The surface covered by this antibody Fv combined helices, strands and loops, with acidic side chains lying near nonpolar ones. It belonged to an ABM domain-containing protein from Corynebacterium. None of these binders was made or tested, so every structure and binding effect is a prediction.

Target sequence: MSKIVFHCLVKPTESEALAEAFRTKLSEFDRAGRVSDVAVSVASADTDAQLVEQWERENPKEPLGERKVFRYLLSFDQHGGSLNELAMDLSELLTPRAELPPDPVLREFDELLESVATYPWNVAVFR

Starting design: VH: DVKLVESGGGLVKPGGSLKLSCAASGFTFDRYFMSWVRQTPEKRLEWVAIISHDGDGPYYSDSVKGRFTISRDNAKNTLYLQMSSLKSEDTAMYYCTRLDLNLDKKKLKPYWGQGTSVTVSS VL: DIQMTQSPASLSASVGETVTITCRASGNIYNKLAWYQQKQGKSPQLLVYNANRLADGVPSRFSGSGSGTQYSLKINSLQPEDFGSYYCQHQFGIFTTFGGGTKLEIK

Co-folded model of the target and the binder:
């Protein structure tokens, strides 16, 4: 039984939608034969100071509001492959990759190169 | 200015023990995960241990698990690494680092101390 | 679980040349890769994060590229201050692993 734990700083009203997004993605992996016996649970968790600091840094004009840290426990039997790779694939739900500008001059502007996570988050992986 | 200063390194015999310290300043210490990374004489970089901002959830590389204990004292802004059952392959420069676990941040800048040297030889 | 293979282990080049250092991951790391420079007697310093983004203050002659399992650091118009060692690092959450390093010597 493998476990992946995501901590995500989200509004309480969005917490179940994110859990369902994880379930949908894991169902795709199940259909592909990469995992079985998938379960996703979500619960509120203690505030992670780094997640709050990330919010403040990336959103200086928007207060934290009702956002709080939720813990998403993803558990499954894995059928080969790297658990770390699977966790990274799942994390694409949280941080869509920004496209690089084709113009090299524009690439010198750091703000055009930044991608922004949908939520502040972190991850831990267990076998 | 973020500043990390390691101390406590030295020469020790195999099977011995040593406790490293890292004094932190210039940031709110209890808001950050901290880690130890070592550089071997062959210049390979290896992570050693990570500890959460409140001291919960310590994590270890397989090579040190069961022998090393990472800890922190947030009142003293100090990170520790208790090493025991030392082996010759533990010989390295040990660096204290401040982690940022936010993966896609524009200002992801790990801060490293100057290192403290540990030599394990008979 | 993820292993990083960095090449070459050492490299000699002249000022003004372009050099490329590569890292291969044993599995897809989804651009979760950084490049570090380490000058003799100093701790490593971040050059590139997320495979292709320059850290603050890093000259534009440095660039990172790649995806999947193959990544590169390119140094255009090599300068004398670029002498040192270079490391790739994969980091995802608490998981961290380093490439074996590349020693860059200036002729």
């Amino acid at each position: 039984m493998s476990k992946i734990v995501f901590h995500c700083l989200v509004k309480p009203t969005e917490s179940e939608a994110l859990a369902e997004a994880f379930r949908t993605k894991l169902s795709e992996f199940d259909r592909a034969g990469r995992v079985s016996d998938v379960a996703v649970s979500v619960a509120s968790a203690d505030t992670d100071a780094q997640l709050v600091e990330q919010w403040e840094r990336e959103n200086p004009k928007e207060p934290l509001g009702e956002r709080k840290v939720f813990r998403y426990l993803l558990s499954f039997d894995q059928h080969g492959g790297s658990l770390n790779e699977l966790a990274m694939d799942l994390s694409e739900l949280l941080t869509p990759r920004a496209e690089l500008p084709p113009d090299p001059v524009l690439r010198e502007f750091d703000e055009l190169l930044e991608s922004v996570a949908t939520y502040p988050w972190n991850v831990a992986v267990f076998r | 200015d973020v500043k990390l200063v390691e101390s406590g390194g030295g020469l020790v015999k195999p099977g011995g023990s040593l406790k490293l310290s890292c004094a932190a300043s210039g940031f709110t210490f209890d808001r950050y995960f901290m880690s130890w990374v070592r550089q071997t004489p062959e210049k390979r970089l290896e992570w050693v241990a990570i500890i959460s901002h409140d001291g919960d959830g310590p994590y270890y590389s397989d090579s040190v698990k069961g022998r090393f204990t990472i800890s922190r004292d947030n009142a003293k802004n100090t990170l520790y690494l208790q090493m025991s059952s030392l082996k010759s392959e533990d010989t390295a420069m040990y660096y204290c680092t401040r982690l940022d676990l936010n993966l896609d941040k524009k200002k992801l800048k790990p801060y490293w101390g100057q290192g403290t040297s540990v030599t394990v030889s008979s | 679980d993820i292993q990083m293979t960095q090449s070459p282990a050492s490299l000699s080049a002249s000022v003004g040349e372009t050099v490329t250092i590569t890292c291969r991951a044993s599995g897809n790391i989804y651009n979760k890769l950084a490049w570090y420079q380490q000058k003799q007697g100093k701790s490593p310093q971040l050059l590139v994060y997320n495979a292709n983004r320059l850290a603050d203050g890093v000259p534009s002659r440095f660039s990172g590229s790649g995806s999947g399992t193959q990544y590169s650091l390119k140094i255009n118009s090599l300068q004398p201050e670029d002498f040192g060692s270079y490391y790739c690092q994969h980091q995802f959450g608490i998981f961290t692993t380093f490439g074996g390093g590349t020693k860059l010597e200036i002729k």

Numbering runs sequentially along each chain. Binder residues carry HC (heavy chain) or LC (light chain), and all other residues are the target's.

The first trial paired LC R53→G with LC F95→Y. The arginine had hydrogen-bonded to the L113 backbone, and the phenylalanine had rested on N84. With these mutations, predicted binding came out far weaker than for the starting design. No reliable pose emerged, leaving the cause unclear.

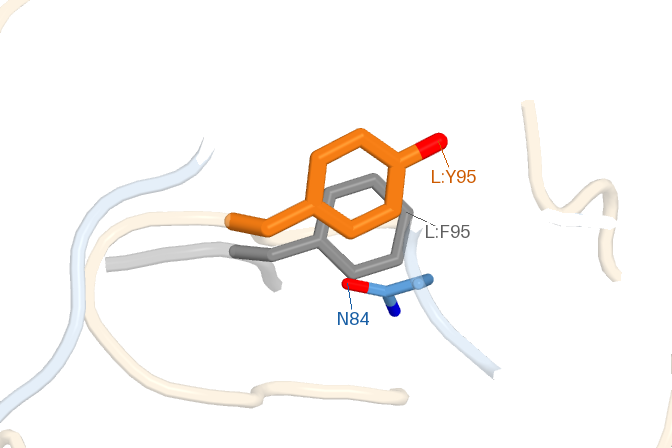
LC F95→Y near N84, with the old side chain gray, the new one orange and target residues blue. Dashes in these pictures mark polar contacts in a single prediction; only those that persist from model to model count as bonds in the text.

Next came HC K105→H, where the lysine had grazed E58 and E114, and LC Y49→R, where the tyrosine had hydrogen-bonded to E114. Basically, the pair left modelled binding about where it was, and the starting design stayed. The histidine made a backbone hydrogen bond to Q54 while the arginine found no lasting partner, so gain and loss may have cancelled.

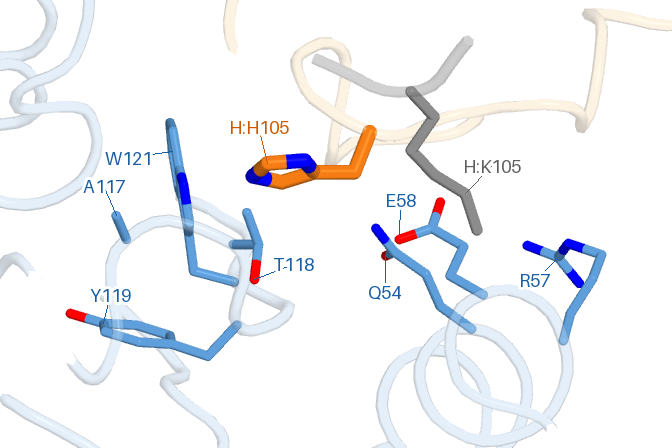
HC K105→H near Q54, R57 and E58.

Trial 3 combined HC S52→R, HC D54→N and LC Y30→R. Only the tyrosine had made steady contact, lying against E85, M88 and E92. Predicted affinity improved greatly, and this became the running best. HC R52 formed a salt bridge with D48 and hydrogen bonds with H7 and N122, while HC N54 hydrogen-bonded to D46. LC R30 kept the M88 contact and paired with D89 and E92, despite nearby R97. Together, the mutations probably suited two acidic patches by adding positive charge and removing a negative one.

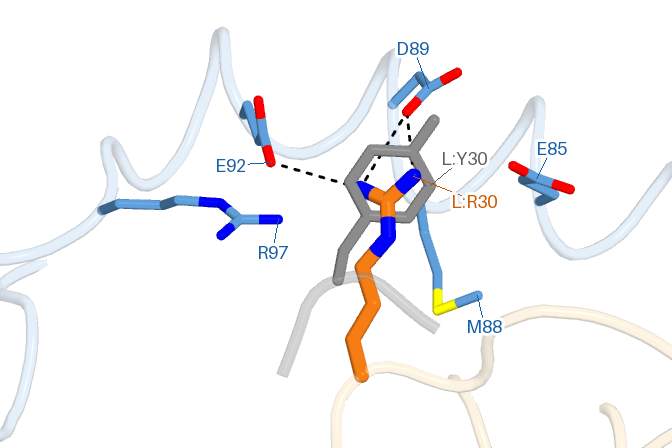
LC Y30→R among E85, M88, D89, E92 and R97.

HC Y32→N and LC F92→H followed. The tyrosine had leaned on Q50, and the phenylalanine had nestled among N84, A87, M88, S91, W121 and V123. The model suggested that the pair severely hindered recognition of the target. It gave no dependable pose, though a polar histidine would plausibly suit that largely nonpolar pocket poorly.

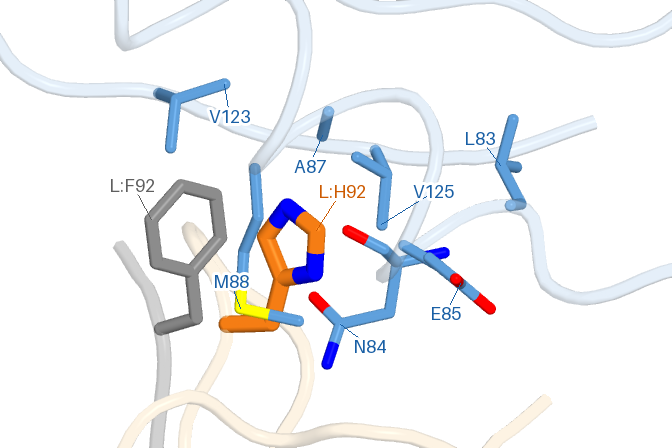
LC F92→H laid onto the earlier design's pose, near A87, M88 and V123.

Trial 5 made HC R31→V and HC F33→V. The arginine had touched A49 and paired with E53, and the ring had covered N122. My read of the prediction was a probable large loss in affinity. HC V31 kept only A49, and HC V33 merely brushed Q50, so the valines apparently lacked the necessary charge and reach.

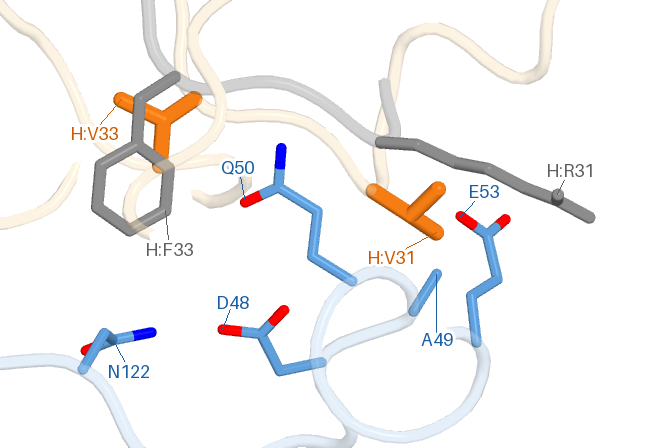
HC R31→V and HC F33→V near A49, Q50, E53 and N122.

Trial 6 introduced HC Y32→K, at the Q50 contact, and LC R53→N, where the arginine now paired with E114. With these, computed binding came out far weaker than for the running best. No trustworthy pose was found; losing the ring, the salt bridge or both may have been responsible.

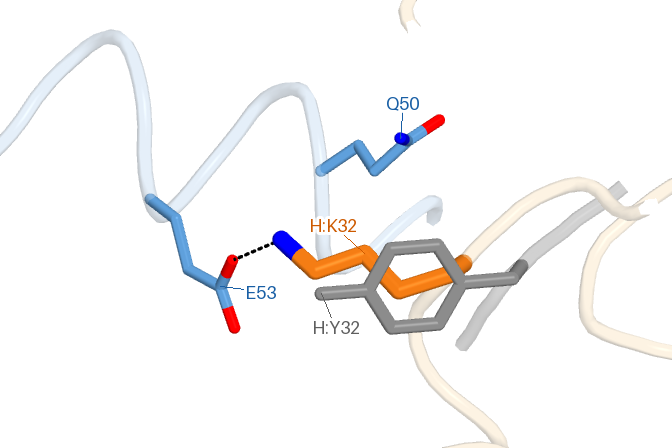
HC Y32→K near Q50 and E53.

Then came HC G57→E and HC L99→E. The glycine had no steady partner, and the leucine had only skimmed Q50. Basically, the pair pushed predicted binding upward, and both were carried forward. HC E57 hydrogen-bonded to H7 and formed a salt bridge with R71, whereas HC E99 made no lasting contact. Matching a basic spot on the target was the likelier explanation, although neither mutation was tried alone.

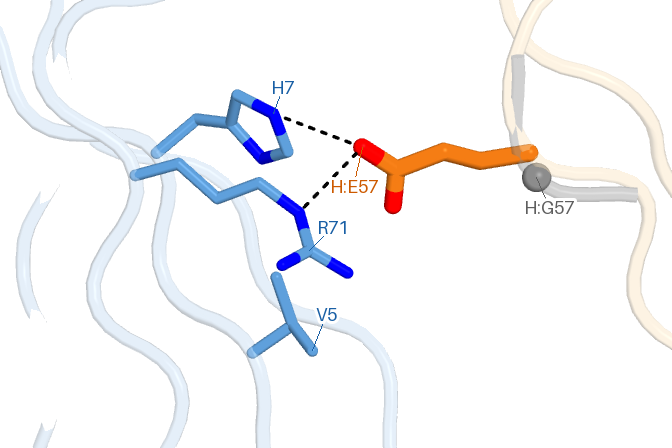
HC G57→E near V5, H7 and R71.

Trial 8 joined LC G27→T, where the glycine had grazed E85, to LC F92→S, where the ring had sat among A87, M88, W121 and V123. Expected affinity diminished sharply versus the running best. The pose was too uncertain to read, but serine would presumably leave much of that pocket empty.

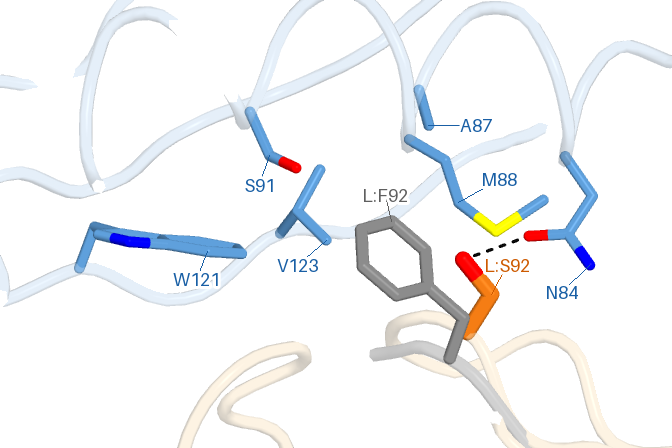
LC F92→S near A87, M88, W121 and V123.

Trial 9 made HC Y32→L and HC D104→F. The tyrosine had been in light contact with Q50, and the aspartate had held nothing steadily. The model suggested that these greatly hindered recognition. Yet the leucine lay against Q50, and the phenylalanine reached T95, A117 and W121. HC R31 lost a backbone hydrogen bond to Q50, but the contacts hardly explained so large a drop.

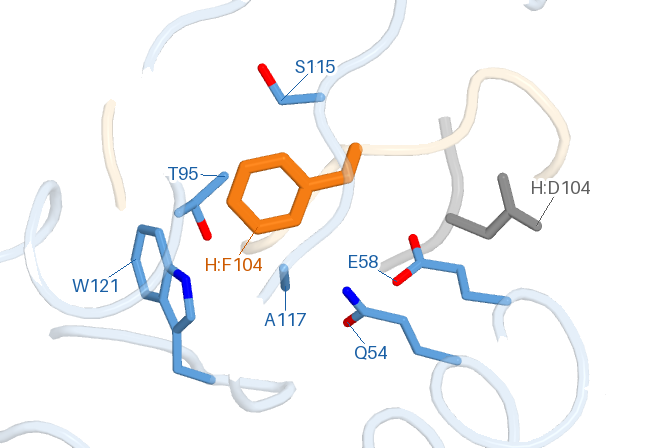
HC D104→F near T95, A117 and W121, with the old binder laid onto the new pose.

Next were HC F33→Y, whose ring had rested on N122, and HC K107→Y, whose lysine had no regular partner. I read the prediction as a probable gain in affinity, and the variant became the running best. HC Y33 hydrogen-bonded to D48 and N122, while HC Y107 only brushed R57. The added hydroxyl at HC position 33 probably helped by satisfying polar neighbors without giving up the ring.

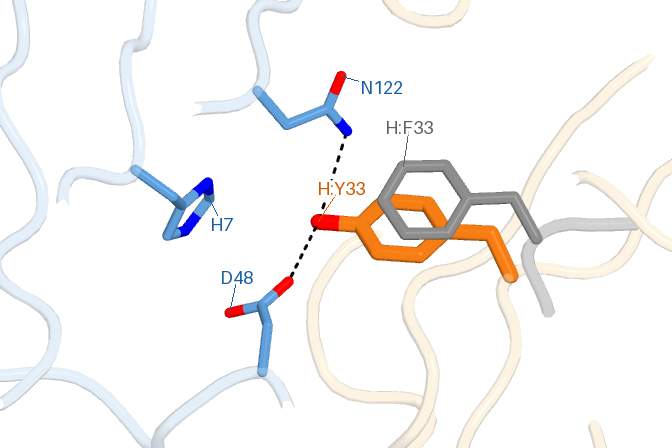
HC F33→Y near H7, D48 and N122.

Trial 11 tried HC Y33→R, replacing that partner of D48 and N122, with LC I29→P, where the isoleucine had skimmed M88. With both, predicted binding came out weaker than for the running best. The arginine paired with D48 and contacted Q50 and N122, and the proline still skimmed M88. However, LC R30 lost a salt bridge to E85, perhaps because proline constrained its loop.

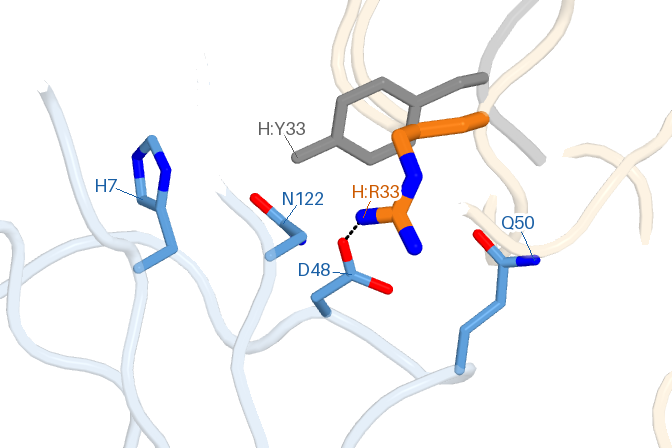
HC Y33→R near H7, D48, Q50 and N122.

Trial 12 combined LC G93→S and LC F95→M. The glycine had grazed N122 and V123, and the phenylalanine now lay on V125. Basically, these pushed modelled binding upward, and both were kept. The serine touched V125 and hydrogen-bonded to its backbone, while the methionine settled on F126. A small hydrogen-bonding group and a flexible nonpolar chain seemed to suit this strand, and HC H53 also gained hydrogen bonds to D46 and D48.

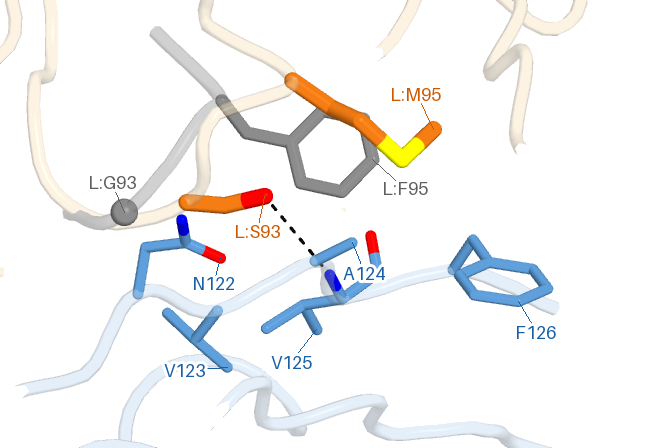
LC G93→S and LC F95→M beside the strand from N122 to F126.

Trial 13 brought HC Y32→V, HC D56→Y and LC I94→T. The tyrosine had leaned on Q50, the aspartate had brushed D46, and the isoleucine had covered N122 and A124, its backbone bonded to that of V123. Predicted affinity diminished greatly. The threonine kept A124 and added a hydrogen bond to V123 but lost N122, and the other two made only glancing contacts. HC R52 and HC H53 also lost bonds to D46, so the damage may have been spread out.

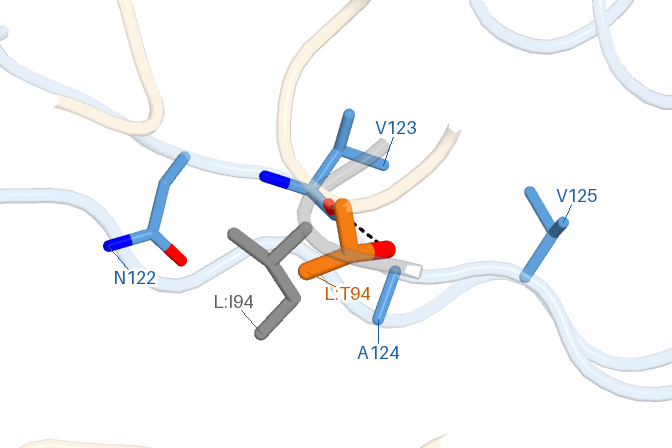
LC I94→T beside N122, V123, A124 and V125.

LC R30→N and LC F92→V came next. The arginine had touched M88 and paired with E85, D89 and E92, and the ring had filled its pocket beside W121. The model suggested that the pair hindered recognition. The asparagine only grazed R97, and the valine reached just N84 and M88. Lost charge pairing and reduced nonpolar contact could each have contributed.

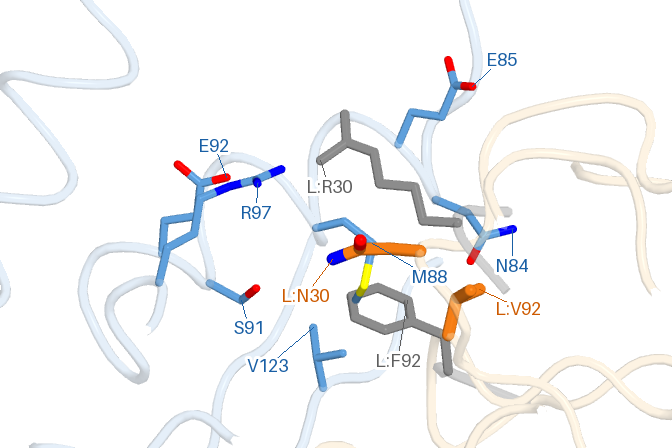
LC R30→N and LC F92→V near N84, E85, M88, E92 and R97.

Trial 15 made HC R52→K and LC F92→M. The arginine had held H7, D48 and the D46 backbone, and the ring had contacted A87, M88, S91, W121 and V123. My reading of the prediction was a probable large loss in affinity. Lysine kept only the H7 hydrogen bond, and methionine lay against N84, M88, V123 and V125, missing W121. Shape apparently mattered beyond charge or hydrophobicity.

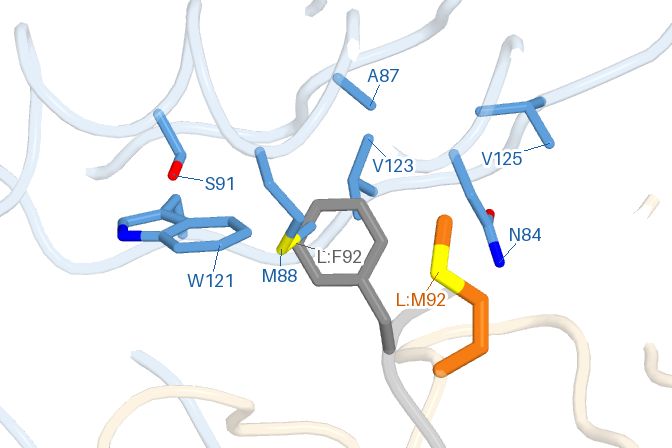
LC F92→M near N84, M88, W121, V123 and V125.

Trial 16 paired HC R52→S, at the same H7, D46 and D48 contacts, with HC E57→D, where the glutamate had engaged H7 and R71. With these, predicted binding came out weaker than for the running best. Serine held nothing steadily, and aspartate kept the R71 salt bridge but lost H7. HC Y33 also lost its hydrogen bonds, suggesting that the longer side chains supported a shared polar network.

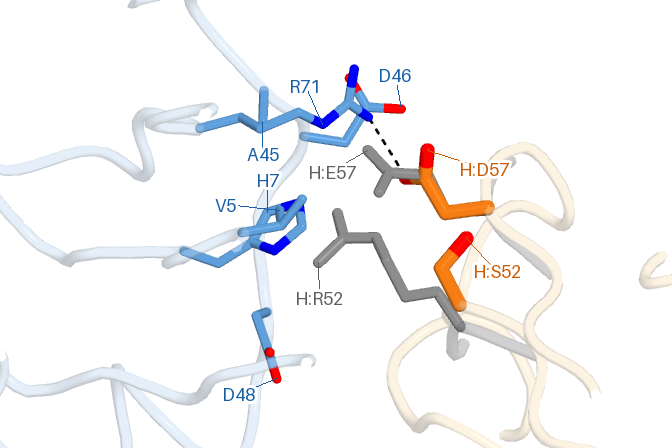
HC R52→S and HC E57→D near H7, D46, D48 and R71.

The best design overall came from trial 12 and was predicted to bind far better than the start, with a confidently modelled interface. It carried HC F33→Y, HC S52→R, HC D54→N, HC G57→E, HC L99→E, HC K107→Y, LC Y30→R, LC G93→S and LC F95→M.

Final design: VH: DVKLVESGGGLVKPGGSLKLSCAASGFTFDRYYMSWVRQTPEKRLEWVAIIRHNGDEPYYSDSVKGRFTISRDNAKNTLYLQMSSLKSEDTAMYYCTREDLNLDKKYLKPYWGQGTSVTVSS VL: DIQMTQSPASLSASVGETVTITCRASGNIRNKLAWYQQKQGKSPQLLVYNANRLADGVPSRFSGSGSGTQYSLKINSLQPEDFGSYYCQHQFSIMTTFGGGTKLEIK

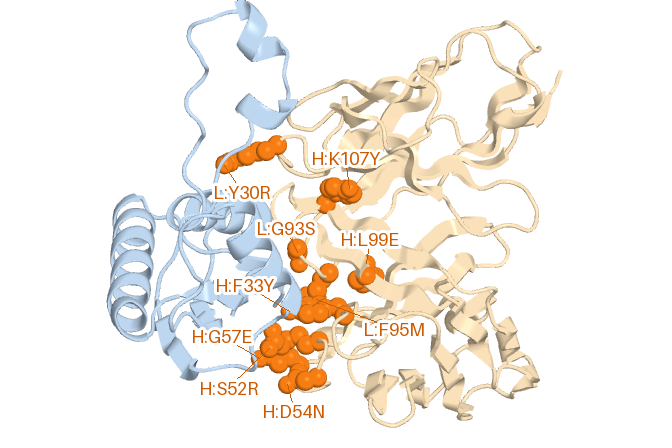
The final complex, with the target pale blue, the binder pale orange and side chains that differ from the start as orange spheres.

Since mutations always came in groups, the role of each position remained an inference. The predictions favored long side chains of matching charge: HC R52 at D48, HC E57 at R71, LC R30 at E85, D89 and E92, HC R31 at E53, and LC R53 at D110 and E114. They favored an aromatic ring with a hydroxyl at HC position 33, facing D48 and N122. They also favored LC F92 in the pocket by M88 and W121, with LC S93, LC I94 and LC M95 along the adjoining strand.

The changes to avoid were shortening those charged side chains and replacing LC F92 or HC Y32. Every variant lacking either ring was predicted to bind worse, even though HC Y32 made only modest contact.